Interviewer: Which target is this, and what is the starting point?

Designer: The target is a bacterial STAS/SEC14 domain-containing protein, and the binder is a 77-residue minibinder built from three helices. Every structure and every outcome we discuss is computed; nothing here has been measured in a laboratory.

Target sequence: MIEIMPETAGKTLVVKAKGMLTSEDYEKIFIPQLKQLIDQFGKIRVLLYLDENFTGWELDAAWDDALFGLQHRHDFEKVAVVSDQQWVAWATKVGSYFMDGQVATYKISEFQNAITWIKG

Starting binder sequence: GSSSSESKEEILRLIVKLVKAFVKLIKTGSEEAEKEFEEALEELVEALKDEDPEEVYAYILYLIVAAGNEAVKEQQQ

Backbone model:
Amino acid sequence: MIEIMPETAGKTLVVKAKGMLTSEDYEKIFIPQLKQLIDQFGKIRVLLYLDENFTGWELDAAWDDALFGLQHRHDFEKVAVVSDQQWVAWATKVGSYFMDGQVATYKISEFQNAITWIKG
Amino acid sequence: GSSSSESKEEILRLIVKLVKAFVKLIKTGSEEAEKEFEEALEELVEALKDEDPEEVYAYILYLIVAAGNEAVKEQQQ
């Protein structure tokens, strides 16, 4: 389940993942929003908040994420991933080598720090 | 210069090395495993510096997320 958060503004998309991230979440919500912002602003910013109920990615969603990231690796100015799961931070580090923009990870308790950074 | 076939074999080896190091890091959490993971990642990135990472990028990310999902499920038992 994915939810667009009220901190979303301008070129910055802030989304919350609850439970499992599915290919439907990516196809119906996340990817369309990302494409709209890229079309409008060129380079965009994204904060992905993985809340305490987050259980992982459906394999089809992981593939959707990888393909979209590949197609648009030059279109992200800043990416923040907020999660208390350490493996997510290590996985994000891998992805950061293939993106042009700045990539950062934050703990859930640091959500406001992540918001300040992504909008700065 | 190496041939494209030889280069692809090296990249595949480095991807497998990275994924193995990542799973070991998730399971152990040790400083040694973290160093091995970082070294494997740096080695793969260096091997890709003159390549177009198109399809390889997608495979790397997919495998890392899939391995992380699976390793976390095993920890919940």

Interviewer: How does the starting design sit on the target?

Designer: In the model, all three binder helices touch a mostly greasy surface formed by two target helices and nearby loops. Binder helix 1 places Phe22, Leu25 and Ile26 against target Trp87, Trp90 and Ala91. Helix 2 adds Phe37 against Trp90 and Val94, Leu41 and Val45 near Tyr97, and Leu48 on Phe98, while Glu38 forms a salt bridge with target Lys93. Helix 3 contributes most: Tyr57, Ala58, Tyr59, Leu61 and Tyr62 cover the target stretch from Leu59 to Leu70, Ile64 reaches Ala91 and Val94, and Asn69 hydrogen-bonds to the backbone of target Trp57. This design is the first template.

Interviewer: The first mutant carries Glu54 to Asp and Ala66 to Leu, both in binder helix 3. One shortens an acid, the other enlarges a small side chain. What happens?

Designer: The predicted effect is negative, so the template stays. Asp54 still touches target Leu70, as Glu54 does, and Leu66 makes fuller contact with target Leu59, which Ala66 only grazes. The contacts therefore don't explain the loss. The larger Leu may crowd its surroundings, but that is an inference, and the two mutations aren't separated.

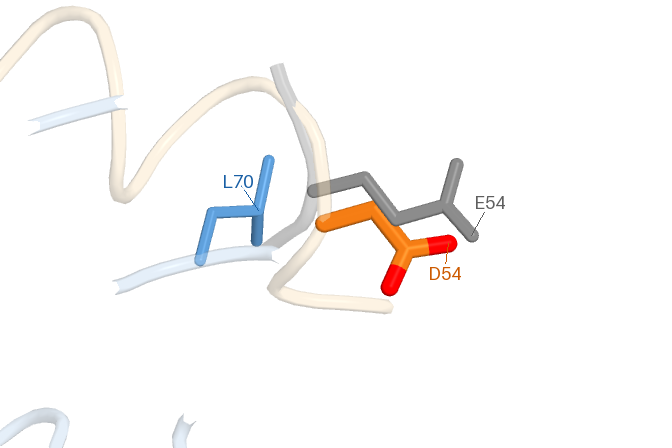
Glu54 to Asp beside target Leu70, with the old side chain in gray, the new one in orange and the target residue in blue. Throughout, dashed lines are the polar contacts of just the one model drawn; the text goes by what most predictions agree on, which may be fewer bonds.

Interviewer: Next, Leu48 to Tyr in helix 2 comes with Tyr57 to Ser in helix 3. Both template residues rest on target Phe98. How does the pair fare?

Designer: It is a far poorer predicted binder, and the template is kept. Tyr48 still meets Phe98, and Ser57 still touches Leu70 and Phe98, while binder Leu61 gains contact with Leu70. The list of contacts hides the loss, though a likely factor is that Ser offers much less surface than Tyr to these greasy residues. Tyr48 could also contribute.

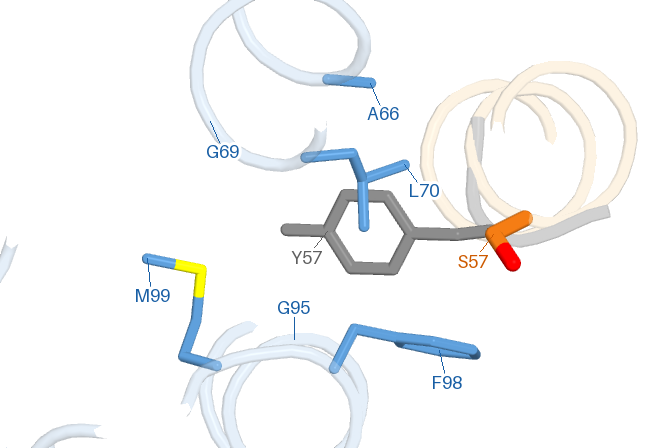
Tyr57 to Ser near target residues Ala66, Gly69, Leu70, Gly95, Phe98 and Met99.

Interviewer: Now two lysines: Leu25 to Lys in helix 1, where Leu25 lies on target Trp90, and Glu55 to Lys in helix 3, where Glu55 makes only slight contact with Leu70. What is the result?

Designer: The modelled interface deteriorates badly, and the template is unchanged. The prediction no longer settles on a trustworthy binding pose, so there are no new contacts to interpret. Leu25 gives Trp90 a greasy partner; a charged Lys is probably a poor substitute there. Reversing the charge at position 55 may matter too.

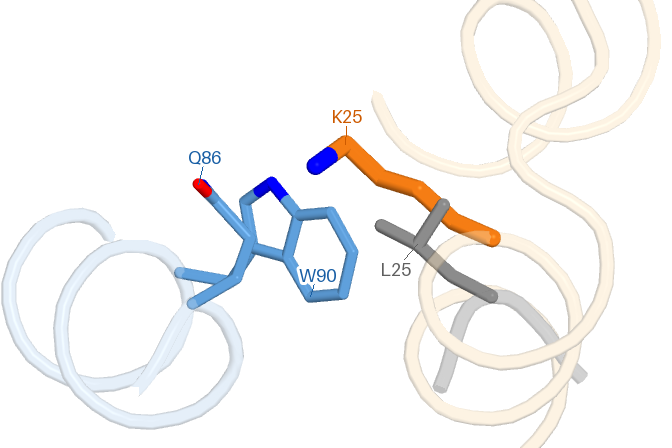
Leu25 to Lys near target Gln86 and Trp90, with the mutant laid onto the earlier design's pose.

Interviewer: The following mutant has Ile64 to Val and Asn69 to Gln, both in helix 3. Each is a modest change in size. Does it matter?

Designer: Yes, the predicted effect is positive, and this mutant becomes the template. Val64 keeps the contacts of Ile64 with target Ala91 and Val94 despite being smaller. Gln69 keeps the hydrogen bond to the backbone of Trp57 and also rests on Trp87. The longer Gln plausibly helps through that added contact, although the pair is never split to prove it.

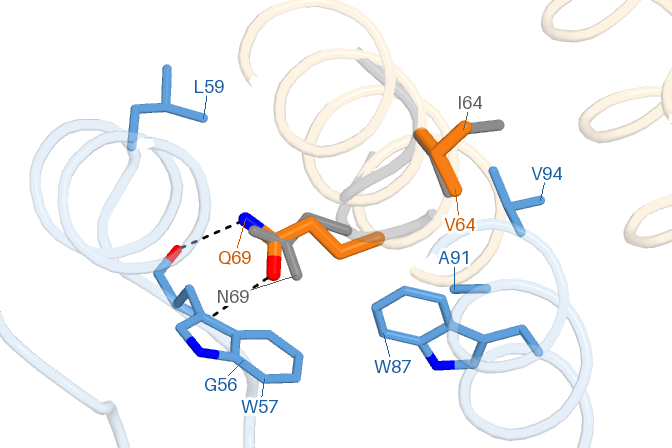
Asn69 to Gln and Ile64 to Val near target residues Gly56, Trp57, Leu59, Trp87, Ala91 and Val94.

Interviewer: On the new template, Tyr59 to Val and Gly68 to Leu alter helix 3 again. Tyr59 lies on target Trp63, and Gly68 sits close to Trp87 with little contact. What does the prediction say?

Designer: The modelled interface deteriorates sharply, so the template holds. No dependable pose emerges, and the new contacts can't be read. Val59 lacks the aromatic ring that Tyr59 sets against Trp63, while Leu68 adds bulk where Gly has no side chain. Either change could plausibly hurt.

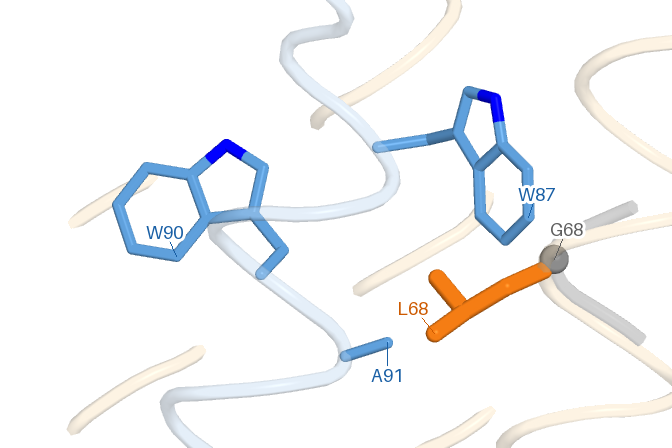
Gly68 to Leu near target Trp87, Trp90 and Ala91.

Interviewer: What about Phe37 to Ser in helix 2 with Gln69 to Tyr in helix 3? Phe37 covers target Trp90 and Val94, and Gln69 is the residue just introduced.

Designer: This mutant is a much poorer predicted binder, and the template remains. Again the model gives no reliable pose. Ser37 is small and polar where Phe37 offers a large greasy ring, which likely weakens that patch. Tyr69 is also bulkier than Gln, so the blame can't be assigned to one position.

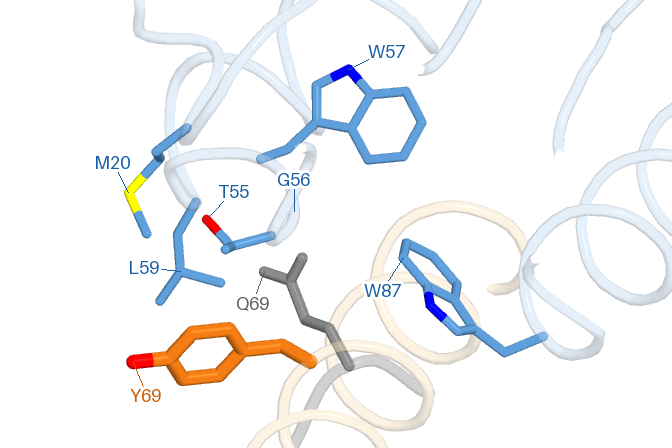
Gln69 to Tyr near target residues Met20, Thr55, Gly56, Trp57, Leu59 and Trp87.

Interviewer: Then Ser2 to Asn, in the loop at the start of the chain, and Ile26 to Val in helix 1. Ile26 touches target Trp87 and Trp90. Where does this one land?

Designer: The predicted effect is essentially neutral, so the template isn't replaced. Residue 2 has no lasting contact with the target before or after. Val26 keeps Trp87 but loses Trp90. Val is still greasy, only smaller, which may be why the change is tolerated.

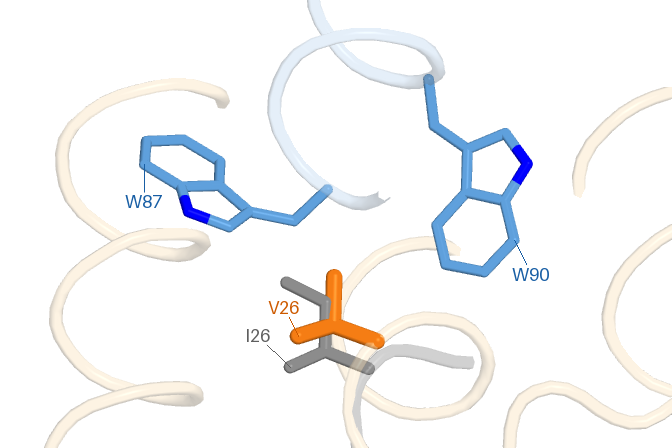
Ile26 to Val near target Trp87 and Trp90.

Interviewer: The next pair enlarges two helix 3 residues: Ala58 to Ile, at target Trp63 and Ala66, and Val72 to Leu, at Trp87. Does the extra bulk pay?

Designer: No, the mutant is a poorer predicted binder, and the template stands. Yet Ile58 gains target Leu67 and Leu70, Leu72 keeps Trp87, and Gln69 picks up Gly56. More contacts don't mean a better prediction here. Crowding around the small Ala58 is one possible reason, but the contacts themselves don't show it.

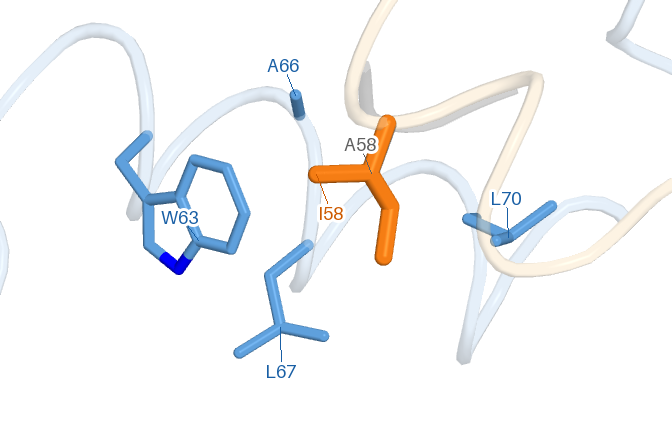
Ala58 to Ile near target Trp63, Ala66, Leu67 and Leu70.

Interviewer: Consider Leu41 to Lys in helix 2 and Glu54 to Tyr in helix 3. In the current template Leu41 touches target Val94 and Tyr97, and Glu54 has only slight contact with Leu70.

Designer: The predicted effect is strongly negative, and the template is retained. Lys41 has no steady contact with the target, and binder Val64 loses Val94. Tyr54 does gain Leu70 and Gln71, without rescuing the mutant. A likely problem is that Lys41 brings a positive charge to a greasy patch beside the target's own Lys93.

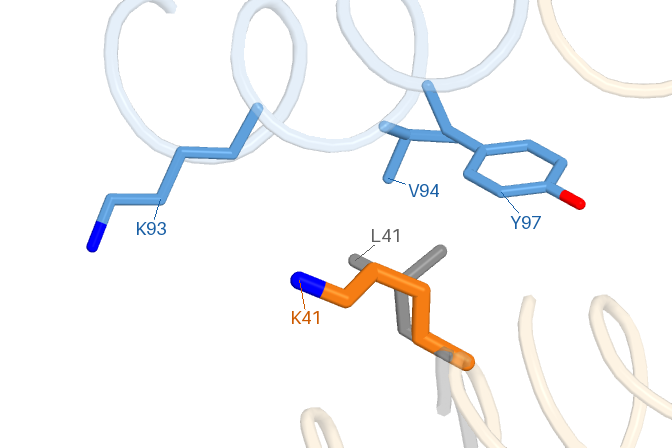
Leu41 to Lys near target Lys93, Val94 and Tyr97.

Interviewer: Now a hydroxyl is added at one place and removed at another: Phe22 to Tyr in helix 1, and Tyr57 to Phe in helix 3. Which way does it go?

Designer: The modelled interface deteriorates by a wide margin, and the template stays put. Tyr22 gains a hydrogen bond to the backbone of target Trp87 and keeps Trp90, but loses Ala91. Phe57 keeps Leu70 and Phe98 but loses Gly69. Removing the polar group of Tyr57 may be costly even with the ring still present, though Tyr22 is an equally open suspect.

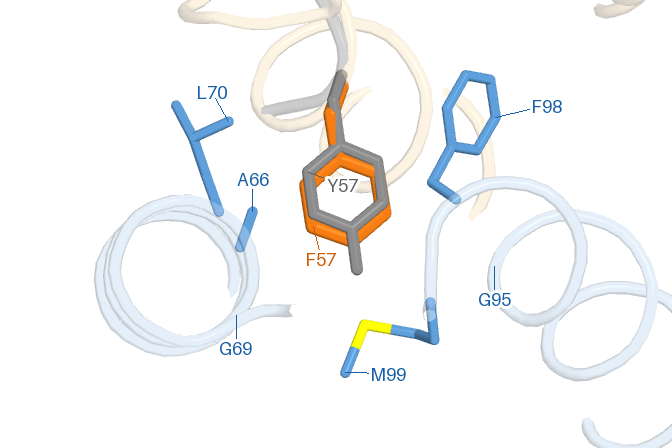
Tyr57 to Phe near target residues Ala66, Gly69, Leu70, Gly95, Phe98 and Met99.

Interviewer: Ile26 to Leu in helix 1 is paired with Pro53 to Leu, in the loop before helix 3. Pro53 lies near target Leu70 and Arg73. How does that turn out?

Designer: It is a poorer predicted binder, so the template is not updated. Leu26 keeps both tryptophans, and Leu53 has no steady contact. Elsewhere the picture is mixed: Glu54 gains a salt bridge with target Arg73, and Glu38 packs against Lys93, but Phe22 loses Ala91 and Leu48 loses Phe98. Losing those greasy contacts may outweigh the gains; neither mutation can be singled out.

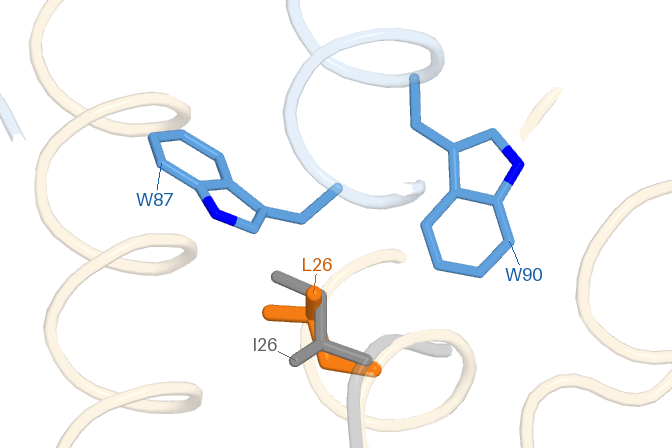
Ile26 to Leu near target Trp87 and Trp90.

Interviewer: Two positions return with new residues: Leu25 to Tyr in helix 1 and Tyr57 to Leu in helix 3. Does swapping the ring and the greasy chain work?

Designer: The predicted effect is strongly negative, and the template is kept. The model finds no pose worth trusting. Leu57 is greasy but has neither the ring nor the hydroxyl of Tyr57, which may be part of the cause. Tyr25 is larger and more polar than Leu25, so it could be at fault as well.

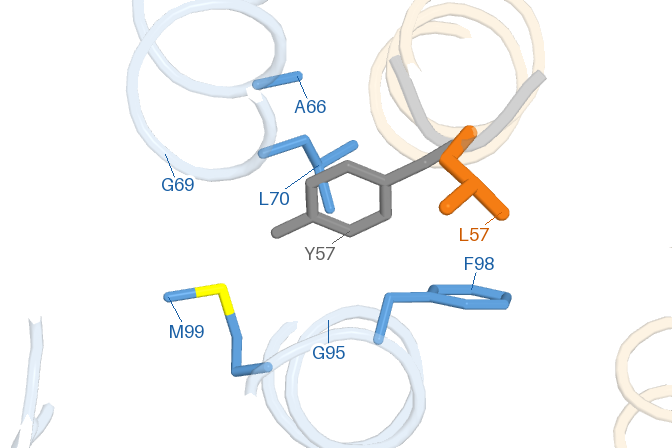
Tyr57 to Leu near target residues Ala66, Gly69, Leu70, Gly95, Phe98 and Met99.

Interviewer: Ile26 to Leu appears again, this time with Gln69 to Leu in helix 3. What changes?

Designer: The modelled interface deteriorates heavily, and the template survives. No pose is predicted with confidence. Leu69 cannot make the side-chain hydrogen bond that Gln69 makes to the backbone of target Trp57, a probable contributor. Leu26 is present too, so the evidence against Leu69 isn't clean.

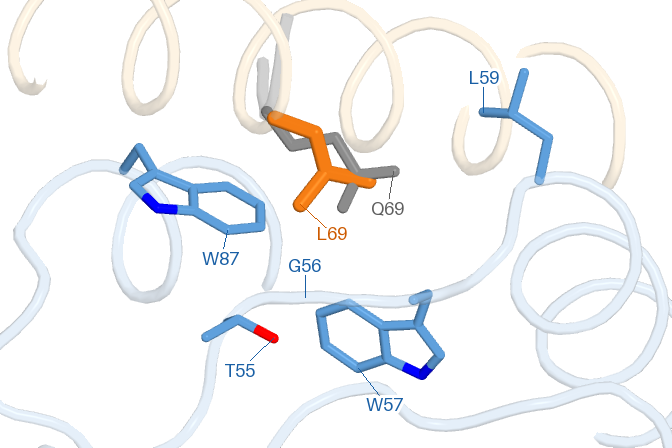
Gln69 to Leu near target residues Thr55, Gly56, Trp57, Leu59 and Trp87.

Interviewer: Next come Phe37 to Asn in helix 2 and Tyr57 to Thr in helix 3, two aromatic residues replaced by smaller polar ones.

Designer: This is a far poorer predicted binder, and the template doesn't move. The binder itself does: its pose shifts. Asn37 hydrogen-bonds to target Trp90 but no longer covers Val94, and Thr57 now touches Trp63, Ala66 and Leu67. Phe22, Leu25 and Ile26 each lose a tryptophan or alanine contact. Losing two large aromatic side chains together probably loosens the original fit.

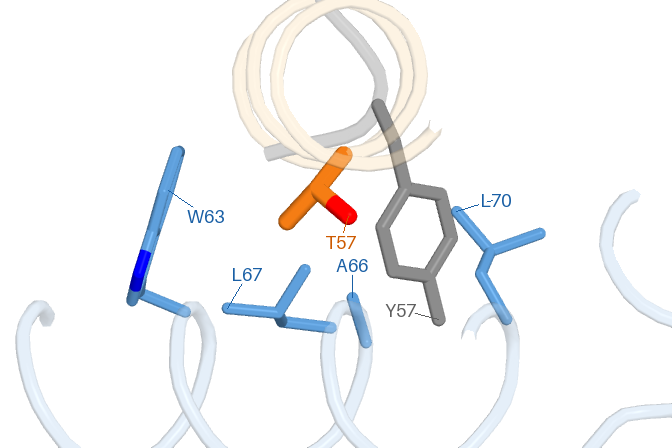
Tyr57 to Thr near target Trp63, Ala66, Leu67 and Leu70, with the old binder laid onto the new pose.

Interviewer: Ala58 to Leu and Gln69 to Asn are both in helix 3. The second restores the starting residue at 69. What is the verdict?

Designer: The predicted effect is strongly negative, leaving the template as it is. Leu58 gains target Leu67 and Leu70, while Asn69 keeps the Trp57 backbone hydrogen bond but loses Trp87. Binder Ile60 also loses Phe98, and Tyr62 loses Ala62. The bulk of Leu58 may disturb its neighbors, but the shorter Asn69 could share the blame.

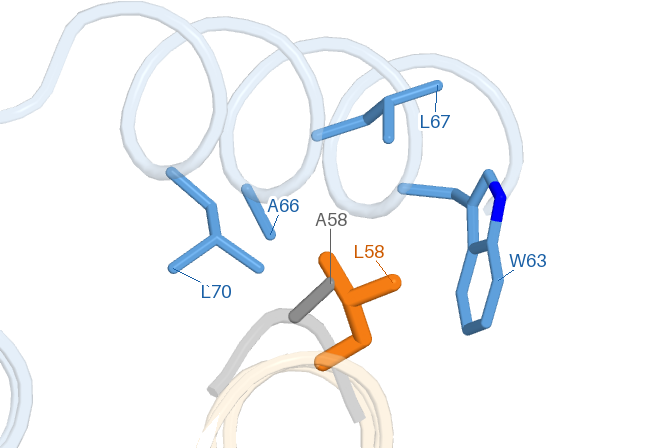
Ala58 to Leu near target Trp63, Ala66, Leu67 and Leu70.

Interviewer: Two charges of opposite sign follow: Leu25 to Glu in helix 1, facing target Trp90, and Gly68 to Lys in helix 3, near Trp87.

Designer: The modelled interface deteriorates greatly, so the template is unchanged. Once more there is no reliable pose. Glu25 puts a negative charge where a greasy side chain meets Trp90, which is likely unfavorable. Lys68 replaces a bare Gly with a long charged chain, and its share of the damage is unknown.

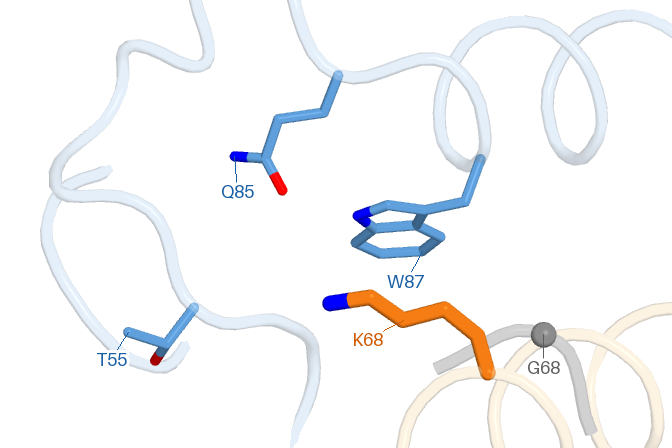
Gly68 to Lys near target Thr55, Gln85 and Trp87.

Interviewer: And Glu38 to Asp in helix 2 with Pro53 to Ile in the loop? Glu38 holds the salt bridge with target Lys93.

Designer: The mutant is a better predicted binder and becomes the template. Asp38 preserves the salt bridge with Lys93, as expected when the negative charge is kept. Ile53 has no steady contact, but its neighbor Glu54 now forms a salt bridge with target Arg73. That may help, though the same bridge appears in the poorer mutant with Leu26 and Leu53, so it can't be the whole story.

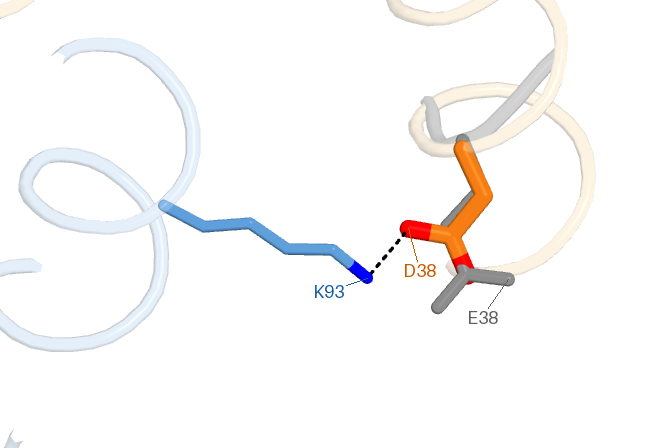
Glu38 to Asp near target Lys93.

Interviewer: Which design stands as the overall best, and how does it differ from the start?

Designer: The overall best is this latest template, with Asp38, Ile53, Val64 and Gln69. It is a far better predicted binder than the starting design, and its modelled interface is confident. Whether it really binds is unknown.

Final binder sequence: GSSSSESKEEILRLIVKLVKAFVKLIKTGSEEAEKEFDEALEELVEALKDEDIEEVYAYILYLVVAAGQEAVKEQQQ

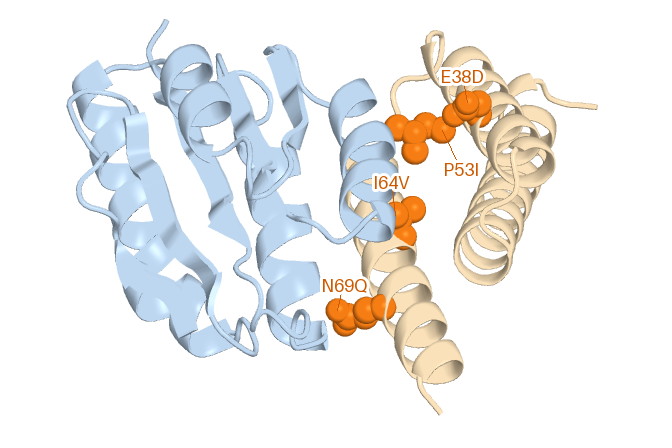
The whole final complex, with the target in pale blue, the binder in pale orange and the side chains that differ from the start as orange spheres.

Interviewer: So what does this target want from a binder?

Designer: The predictions favor a greasy, partly aromatic surface with a few well-placed polar groups. Against target Trp87, Trp90 and Val94, they favor Leu at 25 and Phe at 37. Lys, Tyr and Glu at 25, and Ser and Asn at 37, all appear in much poorer mutants, though always with a partner mutation. Position 26 seems more forgiving: Val is neutral, while Leu appears only in poorer pairs.

On the other side, Tyr57 looks worth keeping. Ser, Phe, Leu and Thr all coincide with large losses, which suggests that both ring and hydroxyl matter, again without a clean single test. Ala58 is best left small, since Ile and Leu add contacts but not predicted affinity. Gly68 is also best left alone, given the losses with Leu and Lys.

Position 69 favors a side chain that can hydrogen-bond to the backbone of Trp57 and reach Trp87; Gln does both. An acid at 38 suits Lys93, and Glu54 can pair with Arg73. Avoid placing Lys at 41, near Lys93. Above all, don't judge a mutation by its number of contacts: several mutants here gain contacts and still come out worse.